The starting design is an 86-residue minibinder that lays its second and third helices across the strands of its target, a YCII-related domain-containing protein from Streptomyces. The structures and binding effects described here are calculated estimates, and only experiments could confirm them.

Target sequence: MRLVYVAMTCKAAKPVTDPEVVNSALRWADHEHGALEHARIHMSRTGACAVLFINSRAPADAQDYCRKLVIQALDGEPALAGWSLSECTPLPSL

Starting design: HEPLSEAERELLRRAARLSRQTGIDMEEMLRDAKEIVREFRRRGRFSEELLDALIKAFRPILRRAGVSEEDVDEFARRAREALGAA

Structure prediction before any mutation:
């Protein structure tokens, strides 16, 4: 199991506060691979951050996969318009 | 079971303050980080590299939320100490 820490930033005056919006967007973006085992999402005043749990179905570079996944999720969810990926930090493999 | 150490108590006080400042549930973030550390220890995979990665992930999150560099550094120092003892 590979873990990747990501952060997303939003400049909107009323950012999304429901982590399920972010979770659903990530699940939608992961539909081709089914590699996102779990996500622990924390909402903030300025966006969100998450720990993404990536299984072996993803490409070997989990950080690159998560970067693309988040960008696709943000592009695919209208409620997250104006959000951008601001951090993507890999953790050691389990 | 065992009572919280003074270091853990101080970290939680700072986390509560930062939560009010940022809107992030910093106490929940710390609980998740502790669970990650415990899982790595259980599997014999704990290392200082894990702590470095967790701290590296926390810093920019706090900076973008407007936390001063001094407070970011102090939180990072205390979080590293507490997570290392987990």
């Amino acid at each position: 199991m590979r873990l990747v820490y990501v952060a997303m930033t939003c400049k909107a005056a009323k950012p999304v506060t429901d982590p399920e919006v972010v979770n659903s967007a990530l699940r939608w973006a992961d539909h081709e691979h089914g590699a996102l085992e779990h996500a622990r999402i924390h909402m903030s005043r300025t966006g969100a951050c998450a720990v993404l749990f990536i299984n072996s179905r993803a490409p070997a570079d989990a950080q690159d996969y998560c970067r693309k996944l988040v960008i696709q999720a943000l592009d695919g969810e209208p409620a997250l318009a104006g959000w951008s990926l601001s951090e993507c930090t890999p953790l050691p493999s389990l | 079971h065992e009572p919280l150490s003074e270091a853990e108590r101080e970290l939680l006080r700072r986390a509560a303050r930062l939560s009010r400042q940022t809107g992030i549930d910093m106490e929940e973030m710390l609980r998740d980080a502790k669970e990650i550390v415990r899982e790595f220890r259980r599997r014999g995979r704990f290392s200082e590299e894990l702590l470095d990665a967790l701290i590296k992930a926390f810093r920019p999150i706090l900076r973008r939320a407007g936390v001063s560099e001094e407070d970011v550094d102090e939180f990072a120092r205390r979080a590293r100490e507490a997570l290392g003892a987990a």

Helix 2 of the binder meets the target's Arg40, His42 and Val51, with salt bridges to Arg40. Helix 3 runs past the target's Tyr5 and along the stretch from Ser86 to Pro92. This is the first working design, against which variants are judged until one replaces it.

Is this binder predicted to be improved by Q21E, E49Q, L50N and A57R?

Result: It appears not; binding worsens sharply, and the variant cannot be placed reliably on the target. In the working design, the backbone of Gln21 hydrogen bonds to the target's Arg45, Glu49 and Leu50 lie against its Pro92, and Ala57 sits on its Tyr5 and Thr89. Arginine may crowd alanine's space, and asparagine gives up a nonpolar surface, but neither is tested alone.

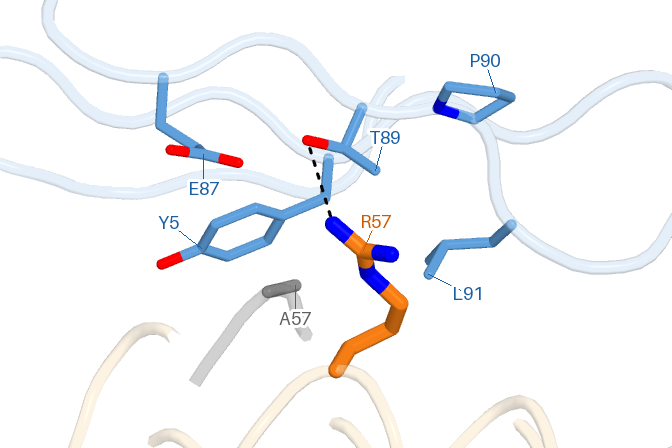
A57R beside the target's Tyr5, Thr89 and Leu91, with the old side chain gray, the new one orange and target residues blue. Here and below, any dashes link polar atoms that lie close in one sampled model; some don't hold up in repeat predictions, and the text doesn't count them.

What is the expected affinity change for the E28A, I36L, K56M, F58Y variant?

Result: A decrease. The original residues touch the target's His42, Val51, Thr89 and Tyr5, respectively. Even the conservative substitutions alter something: leucine moves a branch point, and tyrosine adds a hydroxyl. With the variant's position uncertain, the contacts cannot identify the cause.

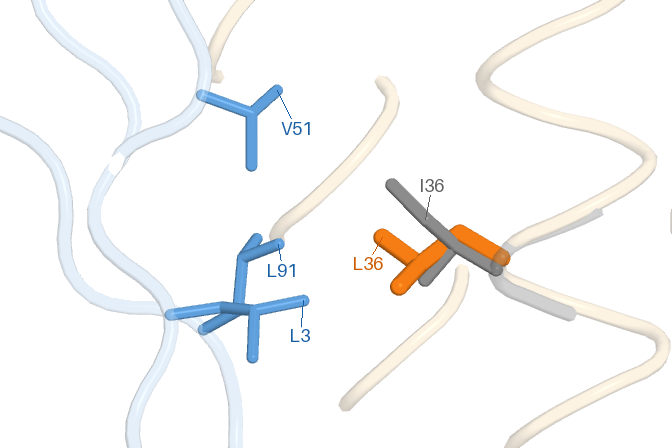
I36L, overlaid on the earlier pose, near the target's Leu3, Val51 and Leu91.

Is the E28D, F40V, R43F, L50A variant predicted to bind the target worse?

Result: Yes, much worse, and it has no dependable pose. The binder's Glu28 normally meets the target's His42, while Arg43 only grazes its Leu94. Phe40 and Leu50 together cover the target's Pro92, with Phe40 extending to Ser93 and Leu94. Shrinking both plausibly strips away nonpolar contact, though the other substitutions may contribute.

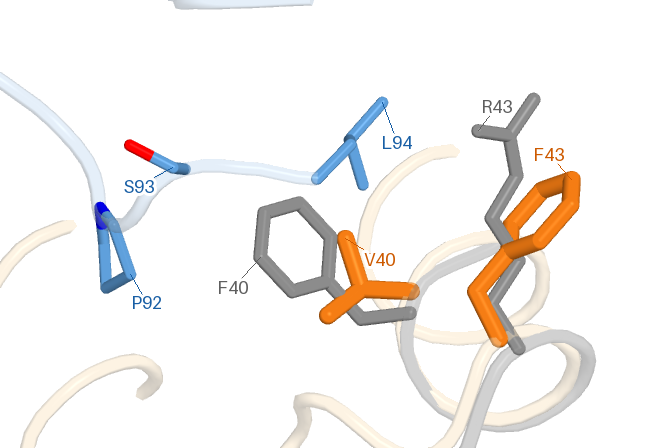
F40V and R43F, overlaid on the earlier pose, with the target's Pro92, Ser93 and Leu94.

Is modelled binding to the target preserved in the P60L variant?

Result: Preserved and greatly improved. In helix 3, Pro60 touches the target's Glu87, whereas Leu60 reaches its Tyr5 and Thr89. Leucine restores the backbone NH that proline lacks and offers a larger nonpolar surface to the tyrosine ring; either could explain the gain.

The pose also shifts. The backbones of the binder's Arg20 and Thr22 now hydrogen bond to the target's Arg45, and Ile36 meets its Arg40. The binder's Glu28 loses its contact with the target's His42, Asp32 its hydrogen bond to that histidine, and Met29 its contact with the target's Cys49. P60L enters the working design.

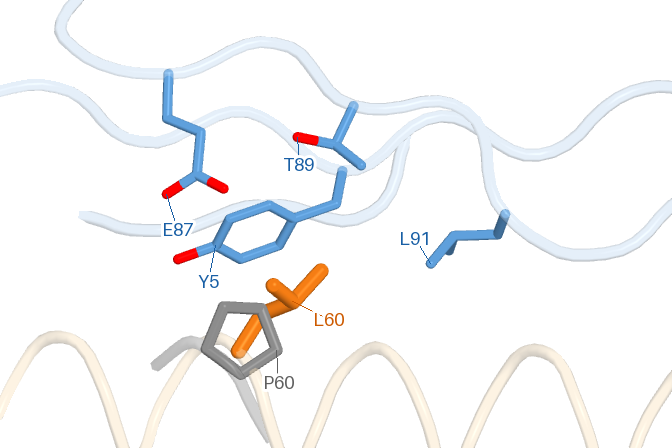
P60L, with the old binder overlaid on the new pose, near the target's Tyr5, Glu87 and Thr89.

Is binding predicted to be lost with A53F?

Result: Yes, it declines steeply. In the shifted pose, the binder's Ala53 lies against the target's Pro92. With phenylalanine there, no trustworthy arrangement emerges, suggesting that helix 3 passes too close to the target to admit a ring.

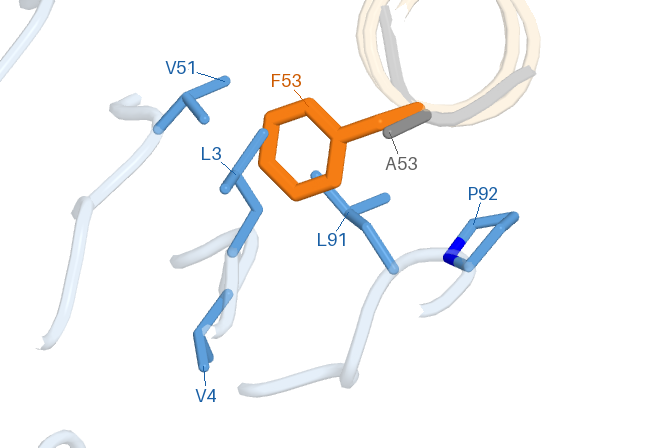
A53F, overlaid on the earlier pose, among the target's Leu3, Val51, Leu91 and Pro92.

Does the R20A, D32G, L50Y, K56P variant represent a computed improvement in binding?

Result: No, a large regression, with the pose left unresolved. The binder's Arg20 bonds to the target's Arg45 through its backbone, which alanine could also do, and Asp32 only brushes the target's Arg40 and His42. Leu50 touches the target's Leu94, and Lys56 its Leu91 and Pro92. Glycine and proline may weaken helices 2 and 3, but the effects cannot be separated.

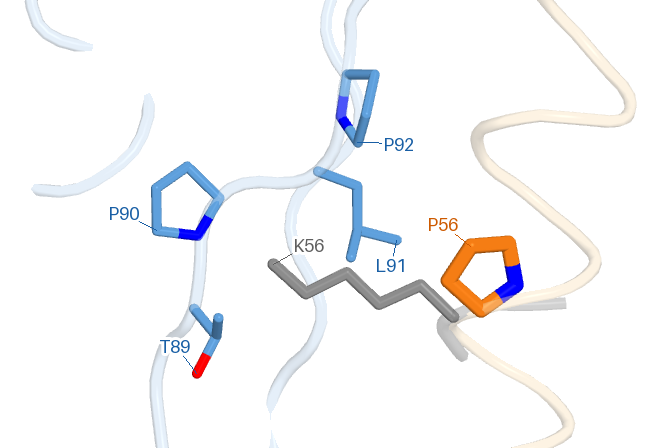
K56P alongside the target's Thr89, Pro90, Leu91 and Pro92.

Is this binder predicted to be improved by L50W?

Result: It appears not; binding becomes far weaker. The binder's Leu50 makes a nonpolar contact with the target's terminal Leu94, and the tryptophan variant finds no clear seat. Since both side chains are hydrophobic, the likely problem is the size and rigid shape of the indole.

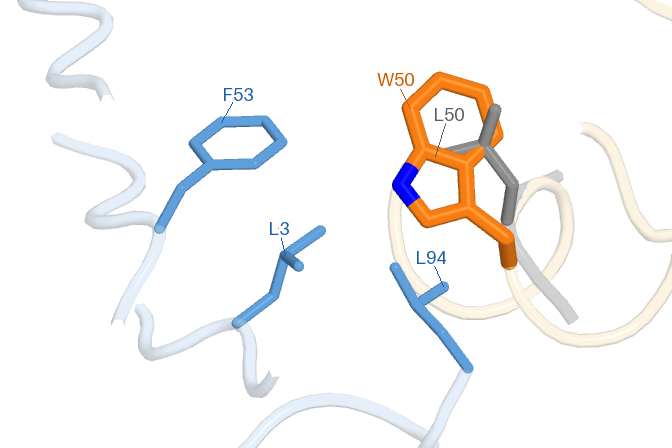
L50W, overlaid on the earlier pose, near the target's Leu3, Phe53 and Leu94.

What is the expected affinity change for the F40L variant?

Result: A large decrease, leaving the binder's placement in doubt. Phe40, in helix 2, now touches the target's Phe53 and Leu94. Leucine keeps the nonpolar character but probably lacks the reach and flat aromatic face needed to span them.

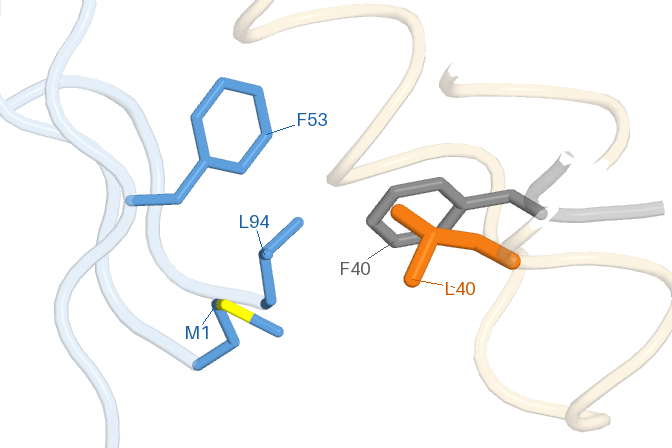
F40L with the target's Met1, Phe53 and Leu94.

Is the E49L, L60E variant predicted to bind the target worse?

Result: Yes, far worse, with no reliable model of the complex. The binder's Glu49 ordinarily lies along the target's Leu94, and Leu60 covers its Tyr5 and Thr89. Putting a charge where leucine proved so helpful is a plausible cause, although E49L could share the blame.

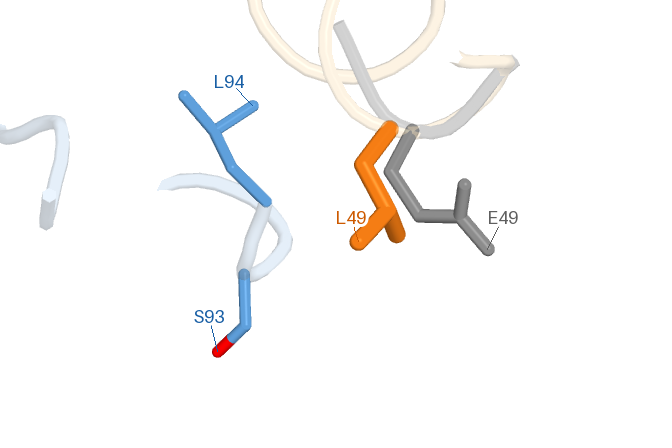
E49L, overlaid on the earlier pose, beside the target's Ser93 and Leu94.

Is modelled binding preserved in the R45E, E49P, A53K, R64D variant?

Result: No, it is greatly reduced, and the pose is uncertain. In the working design, Arg45 skims the target's Met1, Glu49 and Ala53 meet its Leu94 and Pro92, and Arg64 touches its Ala7 while hydrogen bonding to its Thr9 and Ser86. Short, acidic aspartate cannot donate those bonds, and lysine may crowd position 53 much as phenylalanine seems to. No single cause is established.

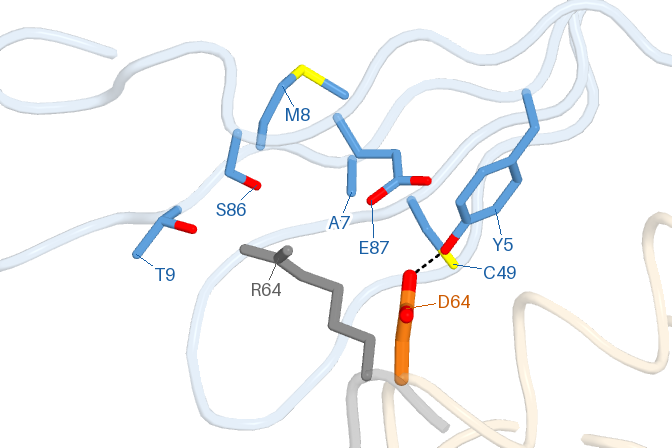
R64D near the target's Ala7, Thr9, Ser86 and Glu87.

Is binding predicted to be lost with M29V and I36V?

Result: No, it is gained. Both helix 2 positions keep their partners: Val29 touches the target's His42, and Val36 its Arg40 and Phe53. The binder's Glu28 also gains a hydrogen bond to that histidine. Smaller side chains may let the helix settle more comfortably, though the largely unchanged contacts explain little. Both substitutions join the working design.

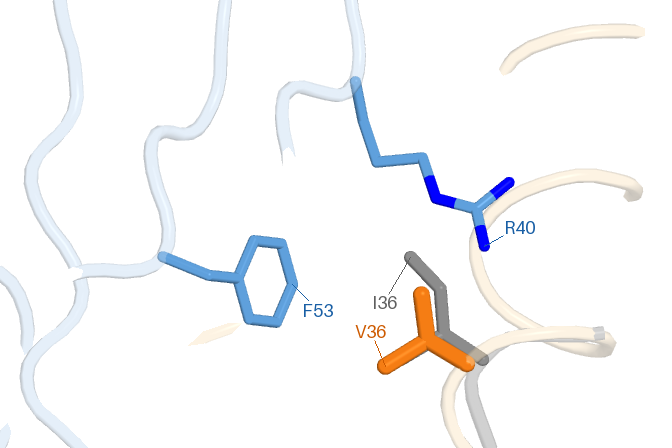
I36V next to the target's Arg40 and Phe53.

Does the D52Y, K56M variant represent a computed improvement in binding?

Result: No, a severe regression. In helix 3, Met56 keeps lysine's contacts with the target's Leu91 and Pro92, but Tyr52 only grazes the proline that Asp52 rests against. The binder's Glu49 picks up the target's Ser93, while Phe40 and Leu50 both lose its Leu94. The pair seems to disturb the hold on the target's tail despite adding nonpolar surface.

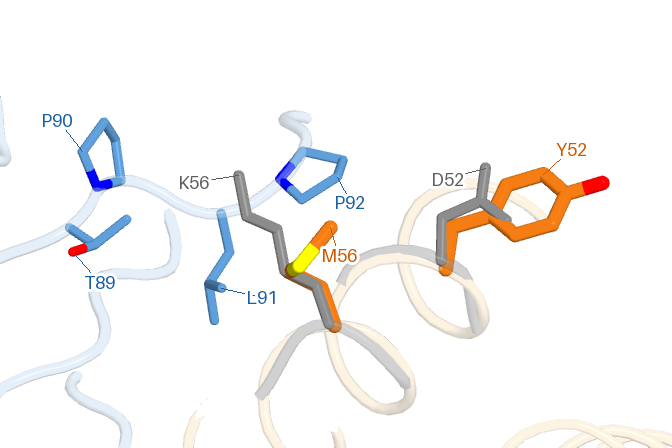
K56M and D52Y beside the target's Thr89, Pro90, Leu91 and Pro92.

Is this binder predicted to be improved by F40L with E49D?

Result: It appears not; binding worsens greatly. Leu40 makes no lasting contact where phenylalanine spans the target's Phe53 and Leu94, and the shorter Asp49 touches the target's Ser93 instead of Leu94. The binder's Ala53 gains the target's Leu3, but Asp52 and Ala57 lose its Pro92 and Leu91, respectively. F40L alone is already very damaging, so it may account for much of this.

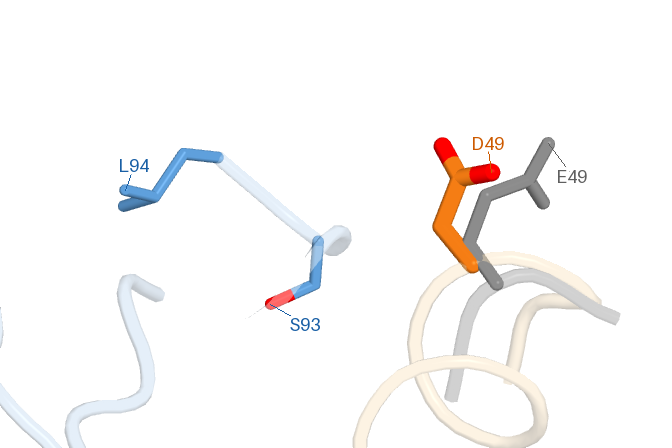
E49D with the target's Ser93 and Leu94.

What is the expected affinity change for the I24V, A33F, F58I, I61T variant?

Result: An increase. The binder's Val24 keeps its loop contact with the target's Ser44, and position 58 has no steady partner before or after. In helix 2, Phe33 reaches the target's Val51, which alanine does not. In helix 3, Thr61 still touches the target's Cys49 but trades isoleucine's nonpolar contact with its Tyr5 for hydrogen bonds from both backbone and side chain.

The binder's Ala57 moves from the target's Leu91 to its Tyr5, Arg64 also meets that tyrosine, and Glu49 gains the target's Ser93. The new ring and hydroxyl both look useful, but the credit belongs to the set, and all four are carried forward.

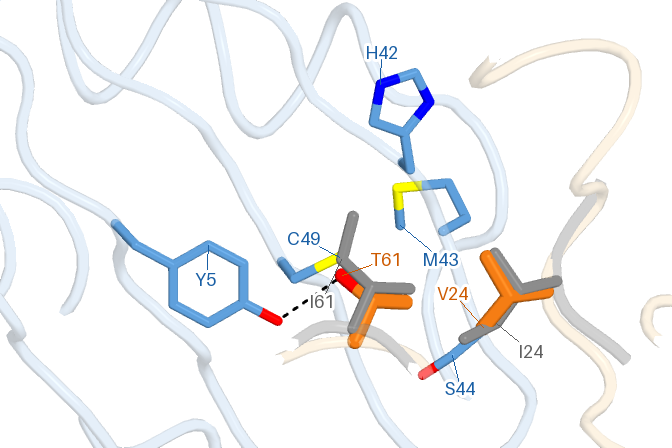
I61T and I24V with the target's Tyr5, His42, Ser44 and Cys49.

Is the F33V variant predicted to bind the target worse?

Result: Yes, worse. Valine, like the earlier alanine, makes no steady contact, apparently being too short to reach the target's Val51. Farther away, the binder's Phe40 loses the target's Leu94, and Asp52 loses its Pro92. This isolated substitution supports a role for Phe33, perhaps in bracing the wider interface.

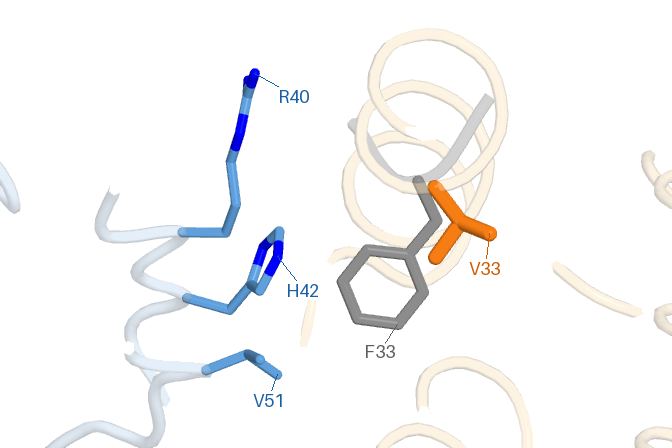
F33V near the target's Arg40, His42 and Val51.

Is modelled binding preserved in the V29F, F33M, E49P, L50F variant?

Result: No, it is reduced. The binder's Phe29 still touches the target's His42, and Pro49 keeps its Ser93 and Leu94. However, Met33 meets the target's Arg40 instead of Val51, and Phe50 leaves its Leu94 for Leu3 and Phe53. The binder's Phe40 also loses Leu94, while Asp52 and Lys56 lose the target's Pro92. The new contacts seemingly fail to repay those lost, and the working design stands.

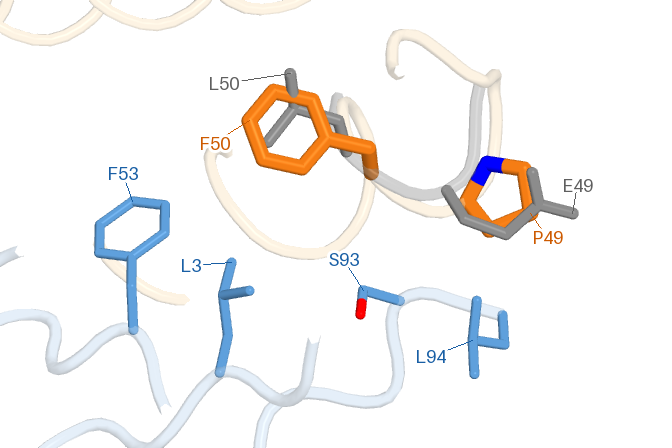
E49P and L50F with the target's Leu3, Phe53, Ser93 and Leu94.

The best design overall carries I24V, M29V, A33F, I36V, F58I, P60L and I61T. It has a confidently modelled interface and is predicted to bind far better than the start.

Final design: HEPLSEAERELLRRAARLSRQTGVDMEEVLRDFKEVVREFRRRGRFSEELLDALIKAIRLTLRRAGVSEEDVDEFARRAREALGAA

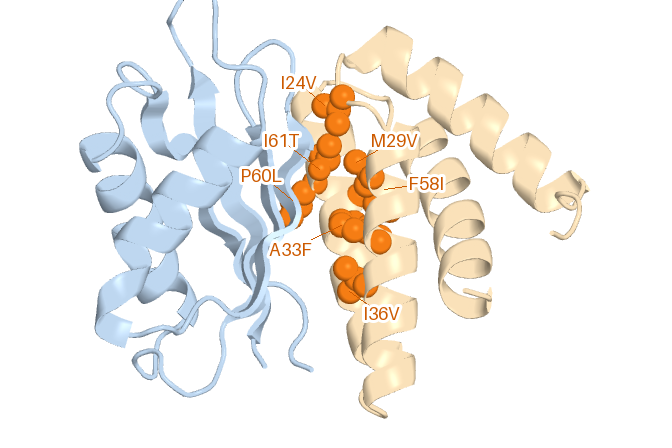
The final complex, with the target pale blue, the binder pale orange and side chains that differ from the start as orange spheres.

For this target, the predictions favor nonpolar side chains sized to their sites. Single substitutions give the firmest guidance: leucine at binder position 60 against the target's Tyr5 and Thr89, phenylalanine at 40 across its Phe53 and Leu94, phenylalanine at 33 reaching its Val51, leucine at 50 beside its Leu94, and a small residue at 53 near its Pro92.

With support only from combined substitutions, they also favor valines at binder positions 29 and 36 and a hydrogen-bonding threonine at 61. In the final model, the binder's Asp32, Arg45 and Arg64 add salt bridges to the target's Arg40, Glu37 and Glu87, respectively, though none is tested alone.

The predictions argue against proline at binder position 60, bulky rings at 50 or 53, and smaller aliphatic replacements for Phe33 or Phe40. Loosening the hold on the target's Pro92 to Leu94 tail repeatedly accompanies weaker computed binding, even when new contacts form nearby.